# Substitutions in a minibinder against an Oceanospirillales beta-lactamase hydrolase-like protein

The target is a beta-lactamase hydrolase-like protein phosphatase-like domain-containing protein from Oceanospirillales.

Target sequence: MQIHKLSDQLSVSPQIALDDISKLSALGFKSVICNRPDKESDDQPAMQDIEQAVIAAGLIWQHQPVVSGNINDQDVEDFAQLLAKLPQPVFAFCRTGTRCSILWALSQANKMSVDDILNTTANAGYNLNDQQARLESLAK

Starting binder: QSAADIEYMIRRAILMQMKMMLLEMRKNLPPGLSGEERERIEQMIREMITALQFEVHDLDEEHERWRRRHHQ

Predicted starting complex, target first:
Amino acid sequence: MQIHKLSDQLSVSPQIALDDISKLSALGFKSVICNRPDKESDDQPAMQDIEQAVIAAGLIWQHQPVVSGNINDQDVEDFAQLLAKLPQPVFAFCRTGTRCSILWALSQANKMSVDDILNTTANAGYNLNDQQARLESLAK
Amino acid sequence: QSAADIEYMIRRAILMQMKMMLLEMRKNLPPGLSGEERERIEQMIREMITALQFEVHDLDEEHERWRRRHHQ
Repeated sequence: MQIHKLSDQLSVSPQIALDDISKLSALGFKSVICNRPDKESDDQPAMQDIEQAVIAAGLIWQHQPVVSGNINDQDVEDFAQLLAKLPQPVFAFCRTGTRCSILWALSQANKMSVDDILNTTANAGYNLNDQQARLESLAK
Repeated sequence: QSAADIEYMIRRAILMQMKMMLLEMRKNLPPGLSGEERERIEQMIREMITALQFEVHDLDEEHERWRRRHHQ
């Protein structure tokens, strides 16, 4: 299981397996966001099985599916609202963690410089340079 | 062991059972529902599960604070 920390409040990851879920609680995570649509690939664990295991472990589960390459402004706002209300630290996953990282980056555009955002995601292993123009457009 | 610990465990078990029952009900929705009807019911169940998840979280936090006051 690969965990890529973006902030004290949020870590992101590729797709998790059922066996990973008990480890999330032991690591101190309180909430899980899944940004991956169900049945996106044939080798994907069934979303309802992951959801059930997360809930059974006593973690808060939220499913906010987004399609790669199609993250709109409402998706970003919804993700920001989840981060504000969910018990922390939060663990978000999709297929590779990239969609989760983009959602976080765009949600931070009014709080952090674009350079700081891109450096943070790069240090966590996610090259989001293709988001630079969008981040600059949202920046204040 | 303490009465407070027992009360916490009972309340938590009930809340967890309610969440698991709602998951089972969602899984077993009848096939005759229209897509719109199914989505409406699934959204209601999702909202109920979310509320219960926050209740368990709040209960756990309250009990952890109680334990710190009485075991520190």

All structures and binding changes described here are computed predictions, not measurements.

## Met20Phe + Lys27Asp + Asp58Gly

In the starting design, which is the first parent, Met20 on helix 1 rests against Gln52 and Ala56 of a target helix. Binder Lys27 grazes target Gln48, and Asp58 on helix 2 has no steady partner.

The mutant is predicted to be strongly affinity-lowering and is dropped. It finds no reliable placement, so the cause is uncertain, though Asp27 may bring an unfavorable charge near target Glu51.

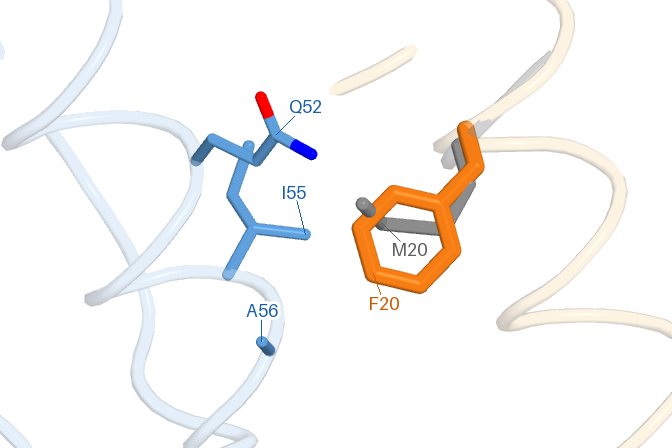
Met20Phe beside target Gln52, Ile55 and Ala56, with the old side chain gray, the new one orange and target residues blue. Dashes in these pictures mark polar contacts in a single prediction; the discussion ignores those that don't recur across predictions.

## Met21Gly + Lys27Asp + Gln43Arg

Binder Met21 and Gln43 make no lasting target contact, while Lys27 only brushes target Gln48.

Predicted affinity for the target worsens, and the parent stays. Asp27 gains a hydrogen bond to target Gln48, but binder Leu23 loses target Glu51. The charge reversal, or a helix loosened by glycine, may outweigh the new bond.

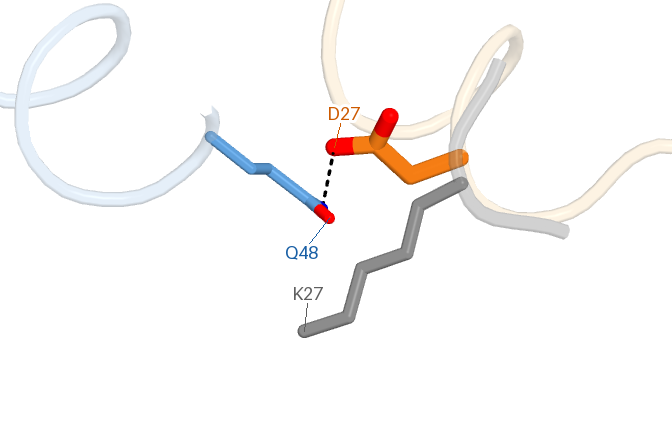
Lys27Asp next to target Gln48.

## Arg12Lys + Met20Trp + Arg26Met

On binder helix 1, Arg12 skims target Gly58, Met20 lies against target Gln52 and Ala56, and Arg26 forms a salt bridge with target Glu51.

All told, this mutant is predicted to bind more weakly and is set aside. Lys12 loses contact, Trp20 only grazes Ala56, and Met26 and Leu23 keep little or no hold on Glu51. Binder Arg46 takes over the salt bridge, and Lys19 and Ile49 gain contacts with target Ile55, apparently without making up the loss. Tryptophan may be too large for this site.

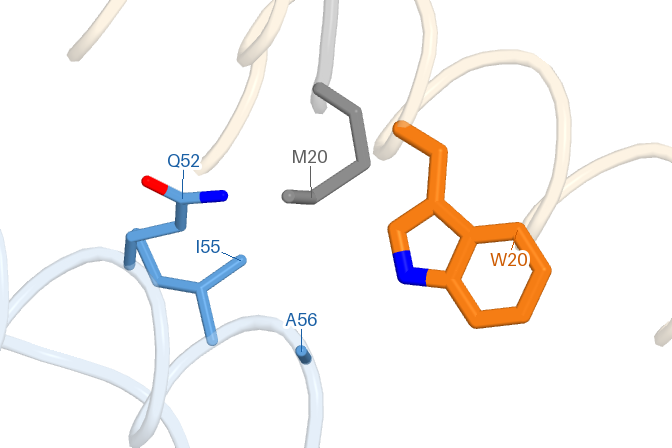
Met20Trp with target Gln52, Ile55 and Ala56.

## Leu23Val + Gln53Lys + Phe54Tyr

Binder Leu23 sits against target Glu51, Gln52 and Ile55. On helix 2, Gln53 contacts Ile60 and Trp61 of a target strand and hydrogen-bonds to the Trp61 backbone, while Phe54 covers target Ile60 and Pro87.

The prediction marks this mutant as sharply affinity-lowering, and it is discarded. No dependable complex emerges. Valine has less reach than leucine and lysine lacks glutamine's amide, so both helices may lose their footing.

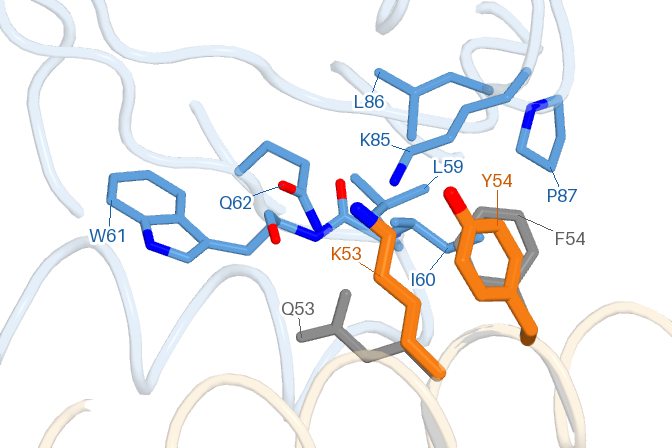
Gln53Lys + Phe54Tyr laid onto the parent's pose, near target Ile60, Trp61 and Pro87.

## Arg12Ser + Gln53Val + Phe54Val

Binder Arg12 has only a glancing contact with target Gly58, whereas Gln53 and Phe54 hold the target strand around Ile60.

Computed affinity falls steeply, leaving the parent in place. The binding mode is unresolved. A valine side chain cannot hydrogen-bond to the strand and covers less surface than phenylalanine, which plausibly explains the drop.

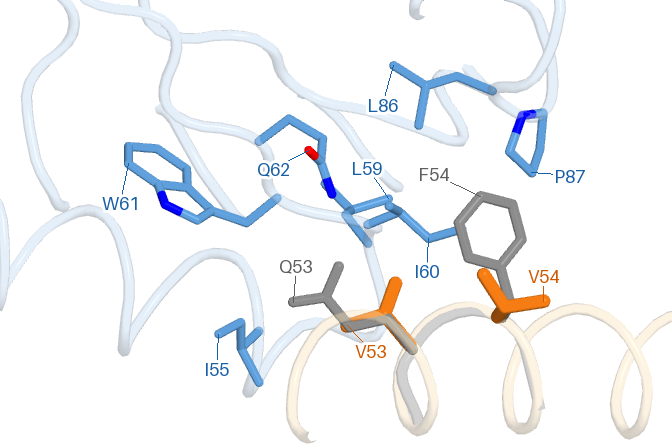
Gln53Val + Phe54Val overlaid on the parent's pose, with target Ile60, Trp61 and Pro87.

## Lys27Arg + Gln53Glu + Phe54Tyr

Binder Lys27 lightly meets target Gln48, Gln53 bonds to the target Trp61 backbone, and Phe54 lies over target Ile60 and Pro87.

Overall, the mutant is expected to bind far more weakly and is not kept. Its position on the target is uncertain. Glutamate has glutamine's shape but cannot donate a hydrogen bond, and tyrosine adds a hydroxyl to a nonpolar contact. Either could be costly.

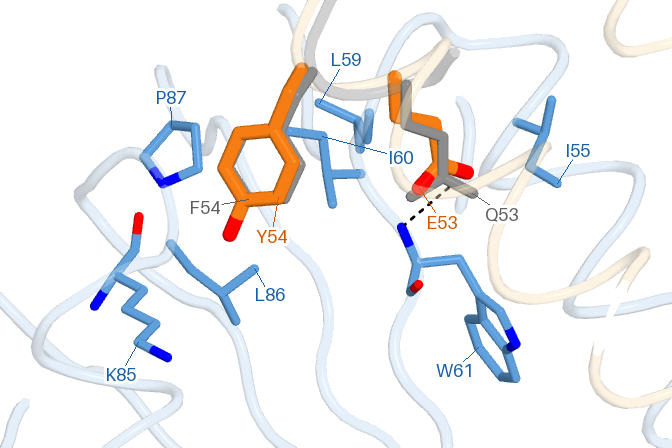
Gln53Glu + Phe54Tyr near target Ile60, Trp61 and Pro87.

## Arg26Met + Met44Ile

Binder Arg26 pairs with target Glu51, and Met44 on helix 2 has no steady target contact.

This mutant is modelled as affinity-lowering, so the parent stands. Met26 merely brushes target Gln48 and Glu51, and Ile44 makes no contact. Binder Arg46 again picks up Glu51, while the Gln53 hydrogen bond moves from the backbone of target Trp61 to that of Leu59. Losing the Arg26 charge is the likelier cause, with Arg46 an imperfect replacement.

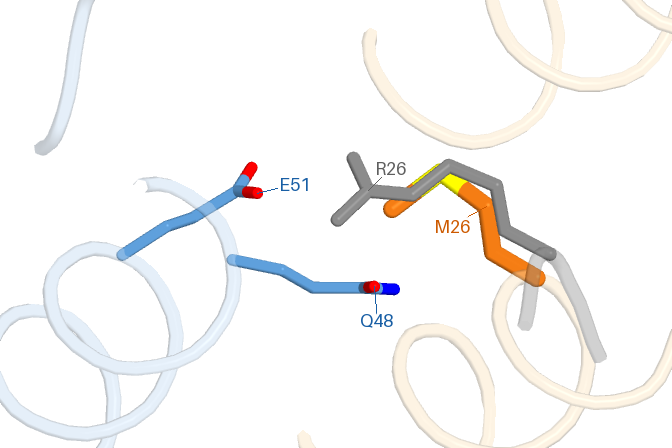
Arg26Met beside target Gln48 and Glu51.

## Leu23His + Gln53Tyr

Binder Leu23 nestles against target Glu51, Gln52 and Ile55, and Gln53 bonds to the target strand at Trp61.

Predicted affinity is much worse, and the mutant is dropped. No credible arrangement is found. Histidine puts a polar ring beside Ile55, and tyrosine probably cannot fit where the slimmer amide approaches the backbone.

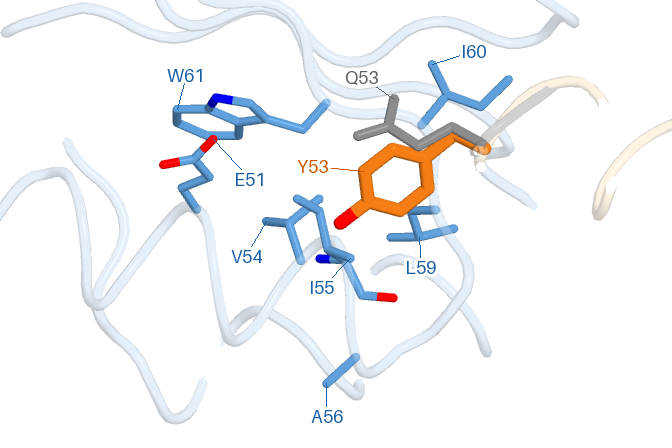
Gln53Tyr placed on the parent's pose, among target Ile55, Leu59, Ile60 and Trp61.

## Met20Val + Gln53Phe

Binder Met20 reaches target Gln52 and Ala56, while Gln53 engages target Ile60 and Trp61.

On balance, far weaker binding is predicted, and the parent is retained. The mutant has no well-defined pose. Phenylalanine cannot replace the hydrogen bond to the strand, and valine may be too short to reach the target helix.

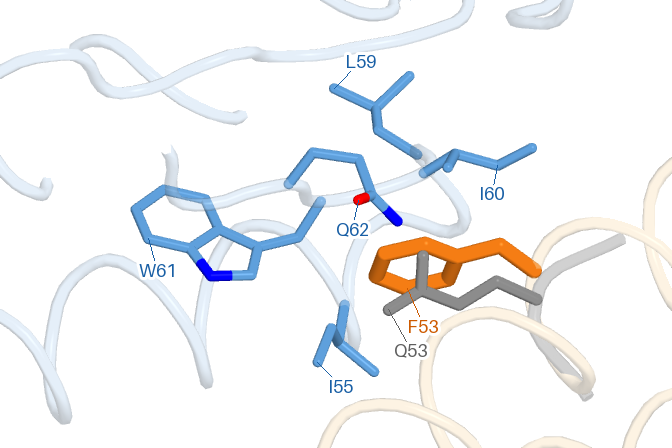
Gln53Phe superimposed on the parent's pose, near target Leu59, Ile60 and Trp61.

## Arg12Met + Phe54Trp

Binder Arg12 is at the fringe, by target Gly58, and Phe54 rests on target Ile60 and Pro87.

The pair is predicted to lower affinity greatly and is not carried forward. No trustworthy placement results. Since Arg12 touches so little, suspicion falls on Trp54, whose larger ring may crowd the site.

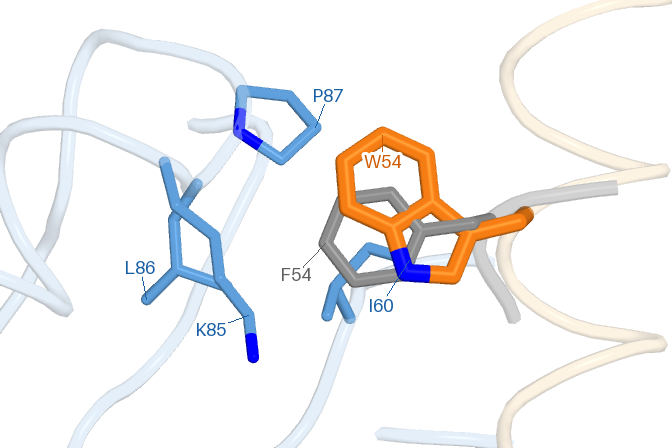
Phe54Trp with target Ile60, Lys85, Leu86 and Pro87.

## Met20Phe + Ile49Ser + Asp58Gly

Binder Met20 contacts target Gln52 and Ala56, Ile49 grazes target Ile55, and Asp58 has no regular partner.

Modelled affinity worsens, so the parent is unchanged. Phe20 lies against Ile55 and Ala56, and binder Gln53 also reaches Ile55, but Met16 loses Ala56. Neither Ser49 nor Gly58 holds the target. The ring evidently can fit, and the cost may come from removing nonpolar bulk at position 49.

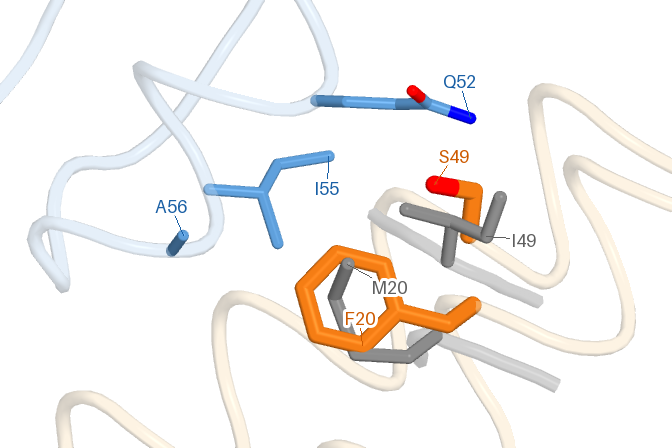
Met20Phe + Ile49Ser near target Gln52, Ile55 and Ala56.

## Leu23Ile + Arg26His + His57Val

Binder Leu23 lies along the target helix at Glu51, Gln52 and Ile55. Arg26 bridges to target Glu51, and His57 leans on target Pro87.

Taken together, these substitutions are expected to weaken binding severely, and they are discarded. The complex is too uncertain to read. Histidine is shorter than arginine and mostly uncharged, so the salt bridge probably goes, and the beta-branched replacements may fit their helices poorly.

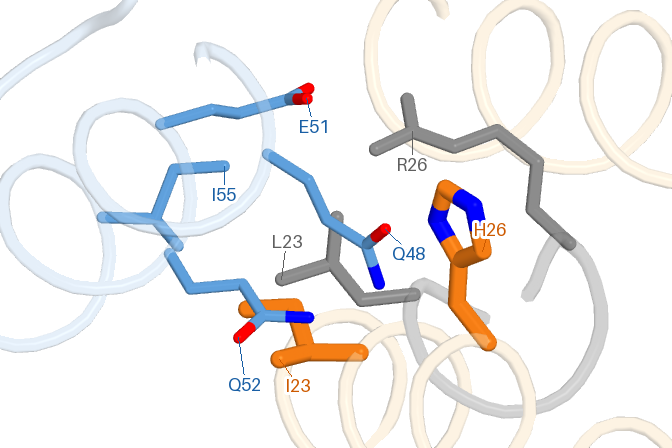
Leu23Ile + Arg26His with target Gln48, Glu51, Gln52 and Ile55.

## Gln53Trp + His57Pro

Binder Gln53 hydrogen-bonds to the target Trp61 backbone, and His57, a turn further along helix 2, touches target Pro87.

This mutant is computed to be strongly affinity-lowering, and the parent remains. It settles into no convincing pose. Tryptophan probably crowds the strand, while proline is likely to distort the binder helix.

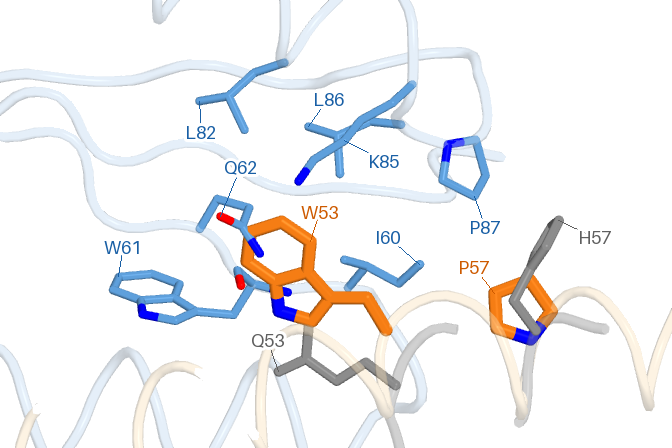
Gln53Trp + His57Pro laid over the parent's pose, near target Ile60, Trp61 and Pro87.

## Lys19Ile + Met20Phe + Asp58Gly

Binder Lys19 lies against target Ile55, Met20 meets target Gln52 and Ala56, and Asp58 has no stable contact.

Predicted affinity improves greatly, and this mutant becomes the parent. Ile19 keeps the Ile55 contact, and Phe20 spans Gln52, Ile55 and Ala56. Binder Met16 shifts from Ala56 to Ile55, which Gln53 also reaches, while binder Gly58 stays clear of the target.

Enclosing Ile55 in nonpolar side chains is the likely benefit. Met20Phe + Asp58Gly fared worse alongside Lys27Asp or Ile49Ser, so Ile19 may be important, but those other substitutions confound the comparison.

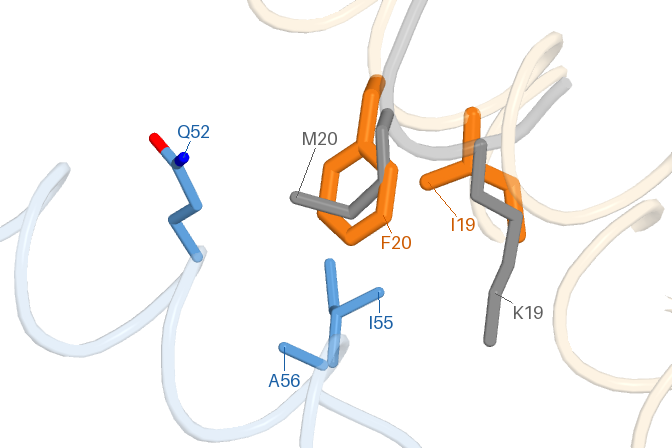
Met20Phe + Lys19Ile around target Gln52, Ile55 and Ala56.

## Ala13Gly + Glu42Lys

Neither binder Ala13 on helix 1 nor Glu42 on helix 2 has a steady target contact.

All told, the mutant is predicted to bind about as well as the parent, which is kept. Gly13 and Lys42 also stay off the target, which probably explains why even a charge reversal is tolerated.

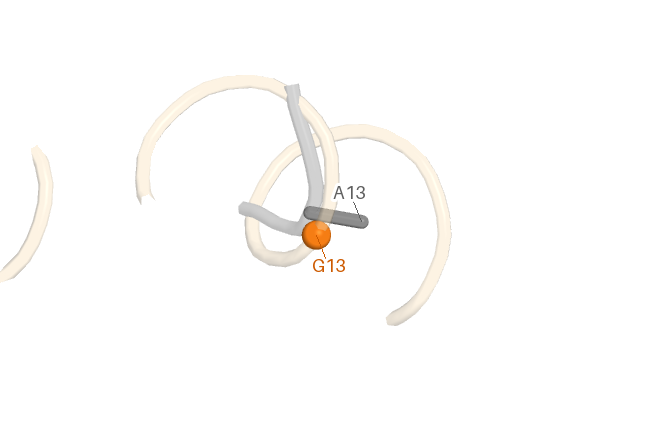
Ala13Gly, with no target residue close enough to draw.

## Gln17Ala + Glu24Ala

Binder Gln17 and Glu24 both sit on helix 1 without lasting target contacts.

The mutant is predicted to be affinity-preserving and does not replace the parent. The alanines make no contacts either. Alanine suits a helix, and the side chains removed appear to contribute little.

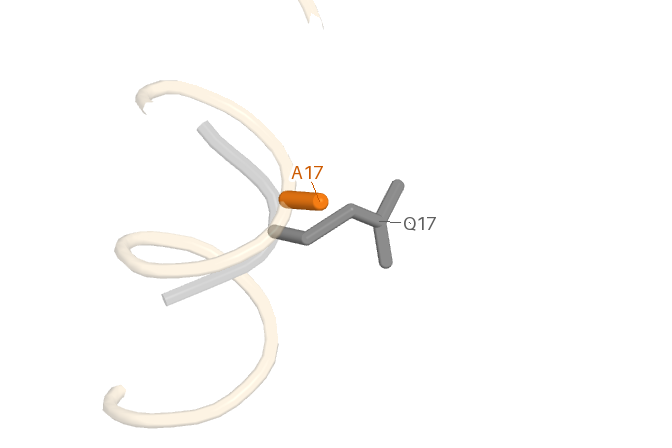
Gln17Ala, with no target residue near enough to show.

## Phe20Tyr + Arg26Gln + Phe54Arg

Binder Phe20 covers target Gln52, Ile55 and Ala56, Arg26 pairs with target Glu51, and Phe54 contacts target Ile60 and Pro87.

Expected affinity drops sharply, and the mutant is set aside. No reliable complex forms in the prediction. Both nonpolar contacts gain polar groups and the charge facing Glu51 is removed, so any of these could be responsible.

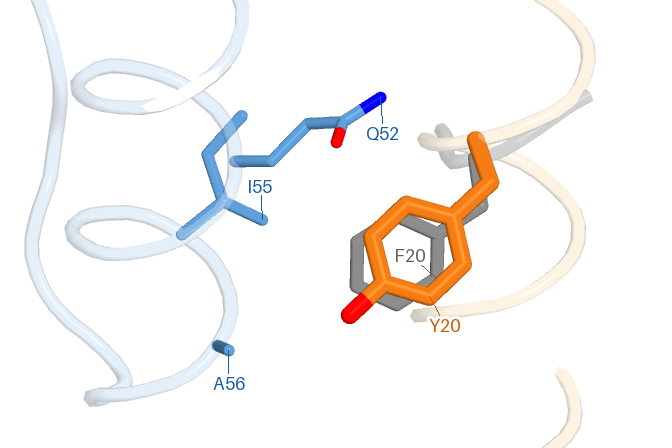
Phe20Tyr beside target Gln52, Ile55 and Ala56.

## Ile19Leu + Gln53Asn

Binder Ile19 rests on target Ile55. Gln53 touches target Ile55 and Ile60 and hydrogen-bonds to the Trp61 backbone.

Overall, this mutant is predicted to bind more strongly and becomes the parent. Leu19 stays on Ile55, while Asn53 keeps Ile60 and bonds to the backbones of both Leu59 and Trp61. Asn53 and Phe20 no longer reach Ile55, and binder Thr50 loses its hydrogen bond to target Gln62.

The shorter amide may match the strand edge better, and leucine favors a helix more than isoleucine does. Their contributions cannot be separated.

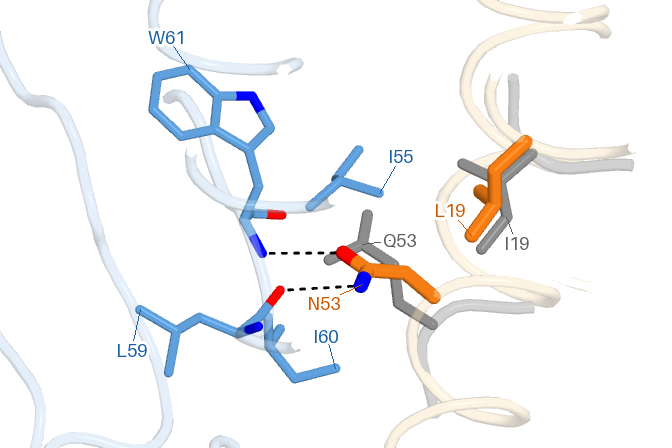
Gln53Asn + Ile19Leu with target Ile55, Leu59, Ile60 and Trp61.

## Lys19Leu + Met20Phe + Gln53Asn + Asp58Gly

The best design overall carries these substitutions relative to the start. Its interface is modelled with confidence, and its predicted binding is far stronger than the starting design's.

Final binder: QSAADIEYMIRRAILMQMLFMLLEMRKNLPPGLSGEERERIEQMIREMITALNFEVHGLDEEHERWRRRHHQ

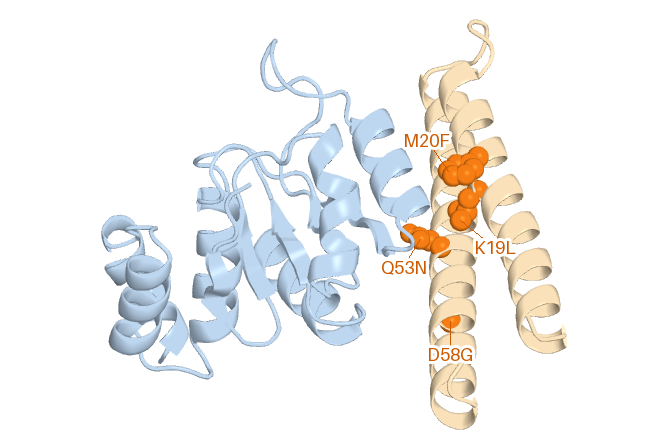
The whole final complex, with the target pale blue, the binder pale orange and side chains that differ from the start as orange spheres.

Against the target helix, the predictions favor a nonpolar face on binder helix 1: Met16 and Leu19 on Ile55, Phe20 on Gln52 and Ala56, and Leu23 on Glu51 and Gln52. They also favor long, positive side chains at its end, where Arg26 pairs with target Glu51 and hydrogen-bonds to Gln48, which Lys27 also contacts.

Along the target strand, they favor a small amide at binder position 53, bonding to the Leu59 and Trp61 backbone. Binder Phe54 and His57 supply rings against target Ile60, with His57 also on Pro87, and binder Glu61 forms a salt bridge with target Lys30.

Every mutant that replaces the amide at binder position 53 with another kind of side chain, or alters Leu23 or Phe54, is predicted to bind far more weakly, though none of these substitutions appears alone. With the same caveat, the predictions disfavor losing Arg26, an acid at 27, serine at 49, and valine, tyrosine or tryptophan at 20. Binder positions 13, 17, 24 and 42 lie off the interface and appear to tolerate change.